# Swapping residues in an antibody Fv against a mercuric ion-binding protein

The starting design was an antibody Fv modelled against the mercuric ion-binding protein of Komagataeibacter.

Target sequence: MAATGLQQVEGIENMETLTINIGGMTCDGCASKVVHALESVEGVSMVQVSLEKGKATVTYDGRYTNVDDLFAAVDDAGFDAGY

Starting Fv: VH: EVQLVESGGGLVQPGGSLRLSCAASGFPFAMFYMNWVRQAPGKGLEWVGEIKNKANGYTTHYAESVKGRFTISRDDSKNSLYLQMNSLKTEDTAVYYCARRMKVTIEGESFITSLDPWGQGTTVTVSS VL: DIVMTQTPLSLSVTPGQPASISCKSSQSLLASFGLTKFNWVLQKPGQSPQRLIYEADVRSSGVPDRFSGSGSGTDFTLKISRVEAEDVGVYYCMQYLGLITFGQGTKLEIK

CDR-H3 lay along a target strand, where VH Thr105 and Glu107 paired backbone to backbone with the stretch from Val47 to Val49. CDR-H1 sat near target Met15 and Ser45, while VL covered the target helix from Asp28 to Ser40. Binder residues are marked VH or VL and numbered sequentially along each chain.

All structures and outcomes here were computed from predicted interfaces, and none was measured.

## 1. VH Phe27 to Thr

VH Phe27, in CDR-H1, only grazed target Tyr64. With Thr in its place, the Fv was predicted to bind more loosely, so the start remained the baseline. The variant could not be placed reliably. The ring may have mattered more for supporting its own loop than for touching the target.

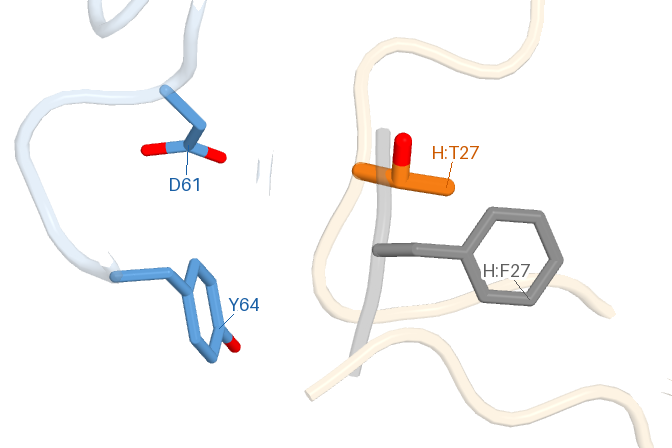
VH Phe27 to Thr near target Asp61 and Tyr64, with the old side chain gray, the new one orange and target residues blue. Here and below, any dashes link polar atoms that lie close in one sampled model; the text follows the consensus of the predictions, so the two can differ.

## 2. VL Gly34 to Glu

VL Gly34, in CDR-L1, had no consistent target contact. The Glu variant was expected to bind more strongly and became the baseline. The new side chain rested against target Gly29, and VH Glu107 gained a hydrogen bond to target Ser50. Glu probably covered helix surface that glycine could not reach.

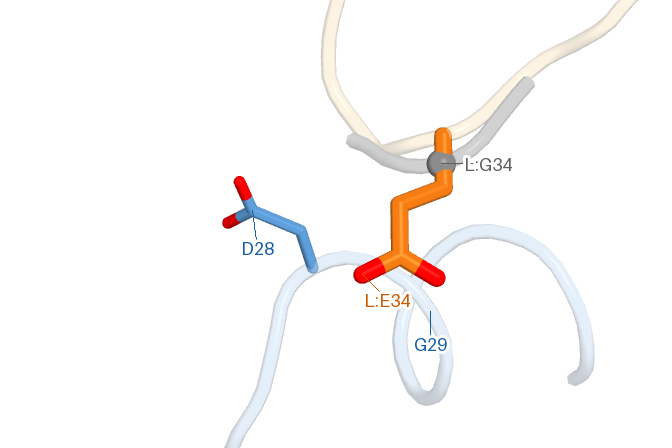
VL Gly34 to Glu beside target Asp28 and Gly29.

## 3. VH Ile106 to Val

VH Ile106, in CDR-H3, packed against Ala31 and Val35 on the target helix. The predicted outcome was a large loss of affinity, and Ile stayed. No dependable pose emerged. In this background, removing a methyl group may have loosened the hydrophobic fit.

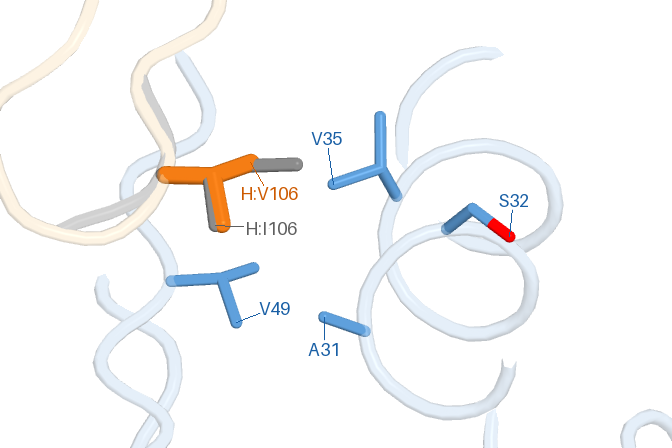
VH Ile106 to Val among target Ala31, Ser32, Val35 and Val49.

## 4. VH Val104 to Trp, VH Thr105 to Asn and VL Glu34 to Arg

VH Val104 touched target Val35 and Val47, VH Thr105 paired with the strand and met target Gln48, and VL Glu34 lay on target Gly29. Modelled binding fell sharply, leaving the baseline unchanged. The pose was uncertain. Trp could have crowded the valines, but no single swap could be blamed.

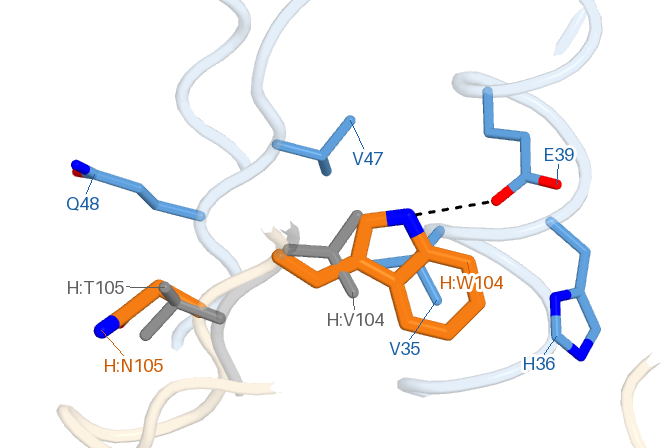
VH Val104 to Trp and Thr105 to Asn near target Val35, Val47 and Gln48.

## 5. VH Phe32 to Val, Lys103 to Arg and Glu107 to Asp

VH Phe32 contacted target Ser45, VH Lys103 skimmed the strand, and VH Glu107 engaged target Val49 through Glu52. With these swaps in, the Fv was predicted to bind far more loosely, and the design was dropped. There was no trustworthy pose to show which swap did the harm.

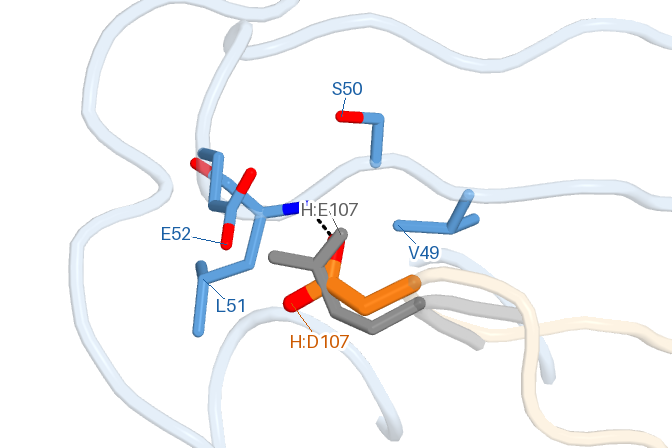
VH Glu107 to Asp beside target Val49 through Glu52.

## 6. VH Glu107 to Asp

VH Glu107 hydrogen-bonded to target Ser50 and the backbones of Val49, Leu51 and Glu52, close to the negative charge of Glu52. Asp alone gave stronger predicted binding and was kept.

The backbone bonds survived, the Ser50 bond went, and VH Ile106 reached target Val49. The shorter acid perhaps seated the loop better, although the like charges remained close. Design 5's loss therefore likely involved its other swaps.

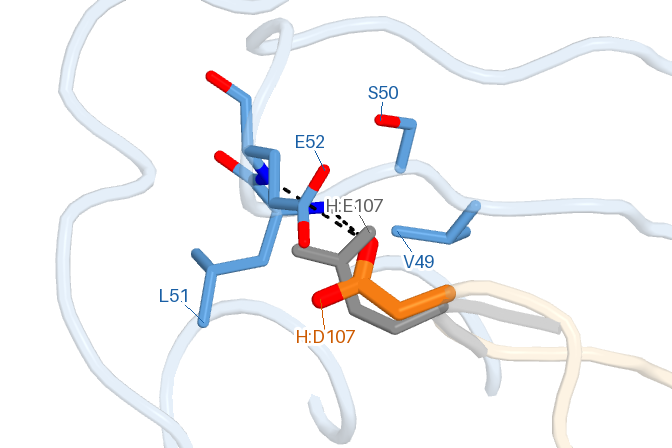
VH Glu107 to Asp with target Val49, Ser50, Leu51 and Glu52.

## 7. VL Leu35 to Met

VL Leu35, in CDR-L1, leaned on target Ser32. The prediction was a gain of affinity, and Met joined the baseline. It spanned target Ser32, Val35 and His36, plausibly because an unbranched, flexible chain could follow the helix. Backbone hydrogen bonds also appeared from VH Gly26 to target Glu10 and from VL Phe33 to target Ser32.

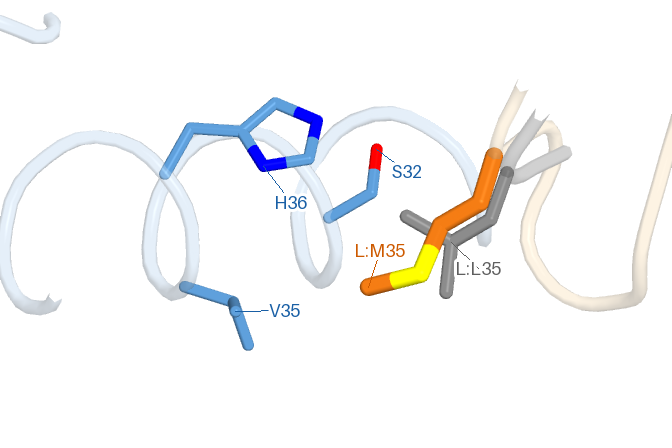
VL Leu35 to Met along target Ser32, Val35 and His36.

## 8. VL Glu34 to Gly

VL Glu34 still rested on target Gly29. Computed binding dropped steeply with Gly, so Glu was retained. Gly merely brushed target Ser32, and VH lost contacts with target Glu10, Glu39 and Val49. A side chain here apparently helped position the whole Fv.

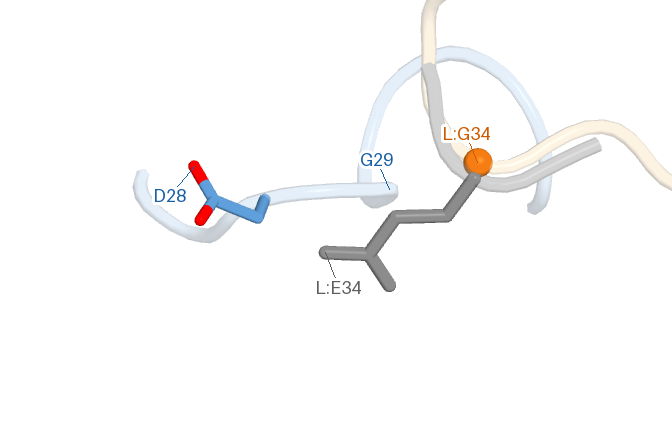
VL Glu34 to Gly beside target Asp28 and Gly29.

## 9. VH Gly26 to Ala

The backbone of VH Gly26, in CDR-H1, bonded to target Glu10. With Ala, the Fv was predicted to bind about as before, and the baseline stood. Ala touched target Tyr64 instead, suggesting either an even trade or that neither contact mattered much.

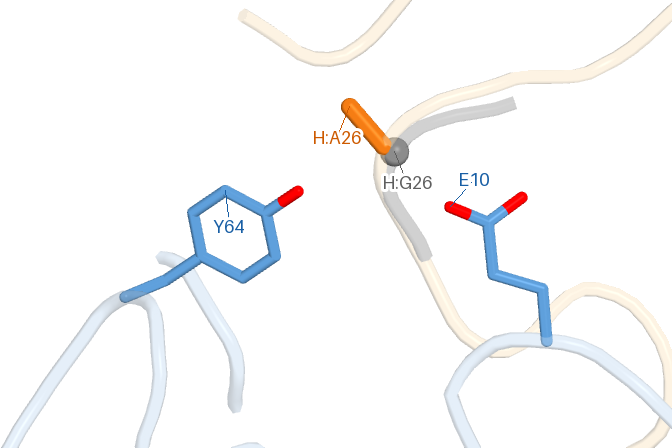
VH Gly26 to Ala near target Glu10 and Tyr64.

## 10. VH Met102 to Ile

VH Met102, in CDR-H3, stretched across target Glu39, Val44 and Ser45. The Ile variant was expected to bind more weakly and was set aside. Of those partners it kept only Ser45, while contacts elsewhere were both gained and lost. The shorter, branched chain probably lacked the reach of Met.

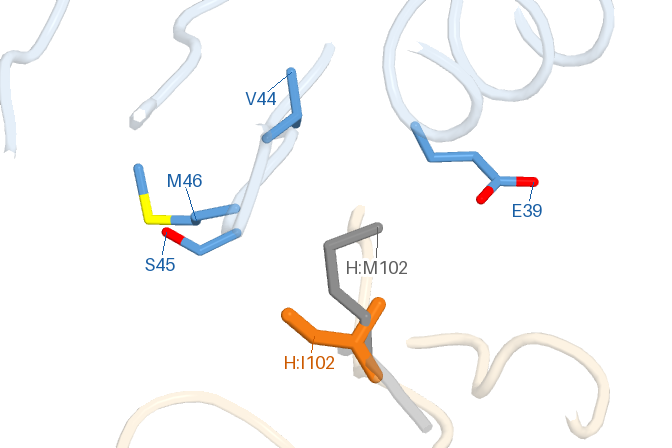
VH Met102 to Ile with target Glu39, Val44, Ser45 and Met46.

## 11. VH Thr105 to Ser, VH Ile106 to Val and VL Tyr54 to Arg

VH Thr105 paired with the strand, VH Ile106 touched target Ala31, Val35 and Val49, and framework VL Tyr54 met target His36 and Glu39. The predicted outcome was essentially unchanged affinity, and the swaps were not carried forward.

Ser preserved the pairing, Val touched only Val49, and Arg held on to His36. Val alone had been costly in design 3, so the accompanying swaps or the newer baseline may have compensated. The contacts did not show how.

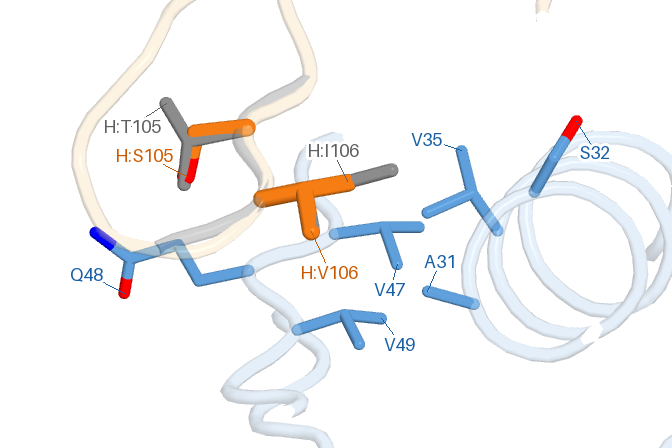
VH Thr105 to Ser and Ile106 to Val near target Ala31, Val35, Val47 and Val49.

## 12. VL Phe33 to Lys

VL Phe33, in CDR-L1, lay against target Asp28, with its backbone bonded to target Ser32. Modelled binding went far down with Lys, so Phe stayed. Lys kept both contacts and added a salt bridge to Asp28, but the Fv lost other contacts with target Glu10, Ser32 and Val49. The charge pair apparently could not replace the ring.

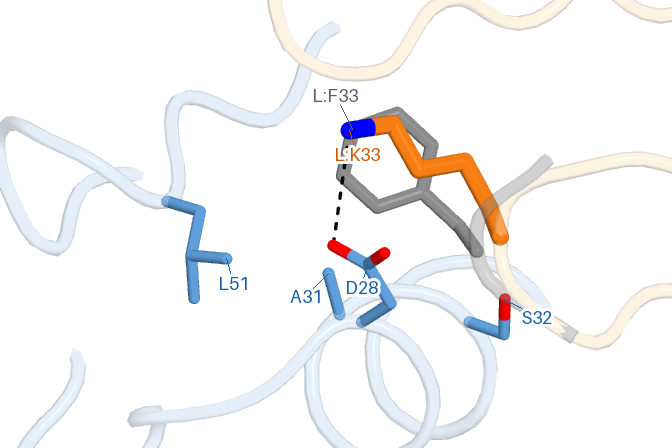
VL Phe33 to Lys among target Asp28, Ala31, Ser32 and Leu51.

## 13. VL Phe33 to Leu

This swap replaced the ring on target Asp28 with an aliphatic side chain. The Fv was predicted to bind much more loosely, and the baseline held. No reliable pose was found. Together with Lys, this suggested that the flat aromatic shape mattered beyond simple hydrophobicity.

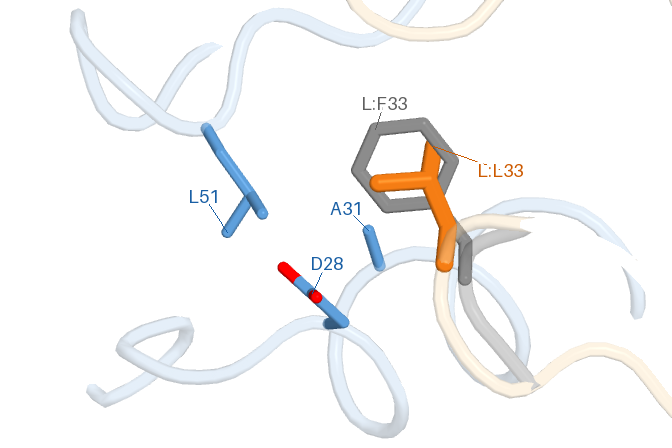
VL Phe33 to Leu near target Asp28, Ala31 and Leu51.

## 14. VH Pro28 to Ala

VH Pro28, in CDR-H1, touched target Gly11 and Met15. The Ala variant showed stronger computed binding and became the baseline. Ala kept Met15 and VH Met31 gained target Met46, although the VH Gly26 bond to target Glu10 disappeared. Releasing proline's backbone constraint may have let the loop settle.

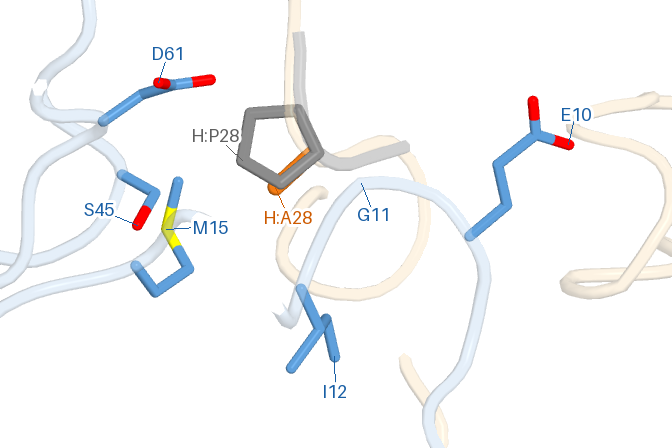
VH Pro28 to Ala near target Glu10, Gly11, Ile12 and Met15.

## 15. VH Asn56 to Asp, VH Thr105 to Ile and VL Glu55 to Ala

VH Asn56, in CDR-H2, had no lasting contact, VH Thr105 paired with the strand, and VL Glu55, in CDR-L2, touched target His36. The prediction was a gain of affinity, and all three were kept.

Ile maintained the pairing and added packing on target Met46 and Gln48, Ala still met His36, and Asp found no steady partner. VL Met35 lost target Ser32. Ile suits strands and may have helped, but its share was not isolated.

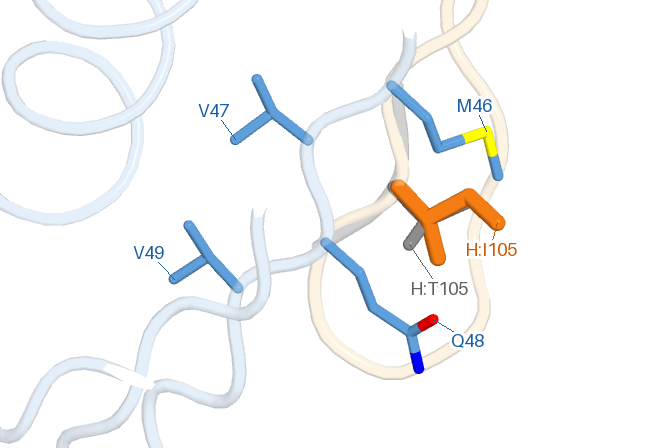
VH Thr105 to Ile along target Met46 through Val49.

## 16. VL Glu34 to His

VL Glu34 again had target Gly29 as its partner. Predicted binding stayed about level with His, and Glu remained. His covered target Asp28 as well as Gly29, which suggested that occupying this space mattered more than carrying a negative charge.

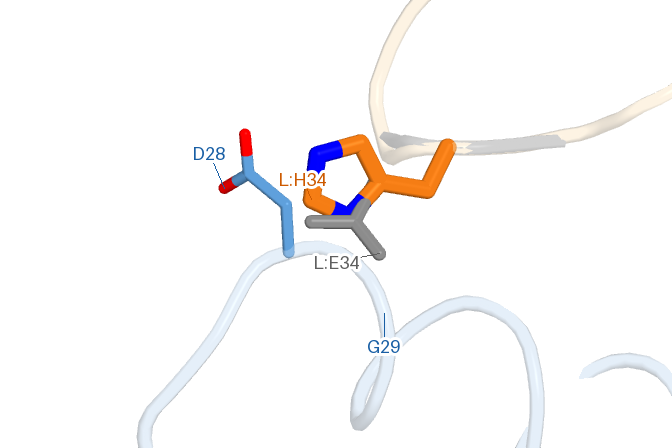
VL Glu34 to His beside target Asp28 and Gly29.

## 17. VH Ile106 to Trp

VH Ile106 nestled among target Ala31, Val35 and Val49. With Trp, the Fv was predicted to bind far more loosely, so Ile was retained. Trp left Val35 and reached target Asp28 and Ser32. VL Phe33 lost its hydrogen bond, and VL Glu34 left target Gly29 and sat near the like-charged Asp28. The bulky ring probably displaced CDR-L1.

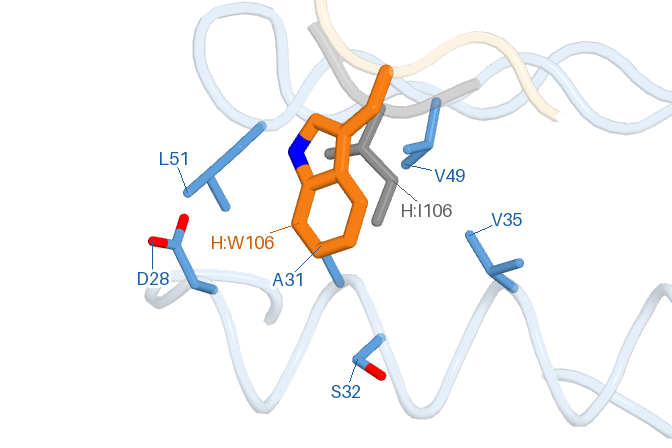
VH Ile106 to Trp among target Asp28, Ala31, Ser32, Val35 and Val49.

## 18. VH Ala28 to Val

VH Ala28 contacted target Met15. The Val variant was expected to bind on par with the baseline, and Ala stayed. Val added target Gly11 and Ile12 without clear benefit, so extra packing at this edge seemed to count for little.

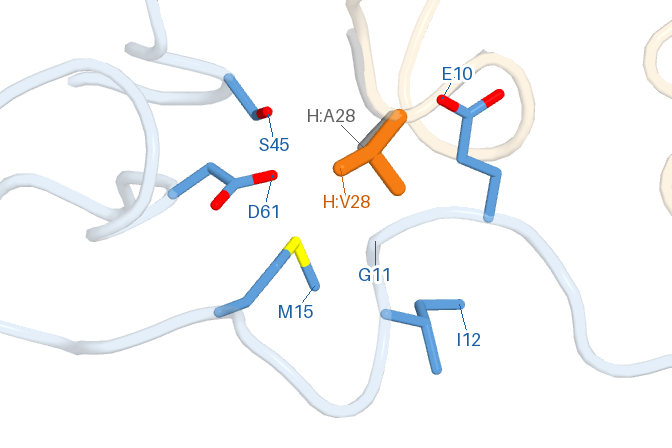
VH Ala28 to Val near target Gly11, Ile12 and Met15.

## The best design and what the target wanted

Design 15 was the best overall, with a confidently modelled interface and far better predicted binding than the start. It carried VH Ala28, Asp56, Ile105 and Asp107, plus VL Glu34, Met35 and Ala55.

Final Fv: VH: EVQLVESGGGLVQPGGSLRLSCAASGFAFAMFYMNWVRQAPGKGLEWVGEIKNKADGYTTHYAESVKGRFTISRDDSKNSLYLQMNSLKTEDTAVYYCARRMKVIIDGESFITSLDPWGQGTTVTVSS VL: DIVMTQTPLSLSVTPGQPASISCKSSQSLLASFEMTKFNWVLQKPGQSPQRLIYAADVRSSGVPDRFSGSGSGTDFTLKISRVEAEDVGVYYCMQYLGLITFGQGTKLEIK

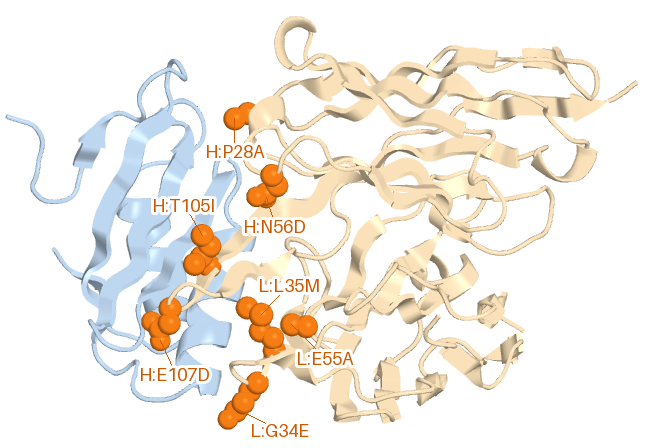
The final complex, with the target pale blue, the binder pale orange and side chains that differ from the start as orange spheres.

The predictions favored a CDR-H3 that paired with the backbone of target Val47 and Val49 through VH 105 and 107, with Asp preferred over Glu at VH 107. Around that pairing they favored medium-sized hydrophobic side chains: a long Met at VH 102 and Ile at VH 106, accompanied by VH Val104 and Ile105, whose positions were never varied alone.

Along the target helix, they favored an aromatic ring at VL 33, a side chain such as Glu or His at VL 34, and flexible Met at VL 35. At VH 28, Ala or Val suited the edge of the interface better than Pro.

The swaps to avoid, by the same predictions, were Trp at VH 106, Ile at VH 102, Thr at VH 27, Gly at VL 34, and Leu or Lys at VL 33, even with the salt bridge that Lys offered. Val at VH 106 was risky, having been tolerated only alongside other changes.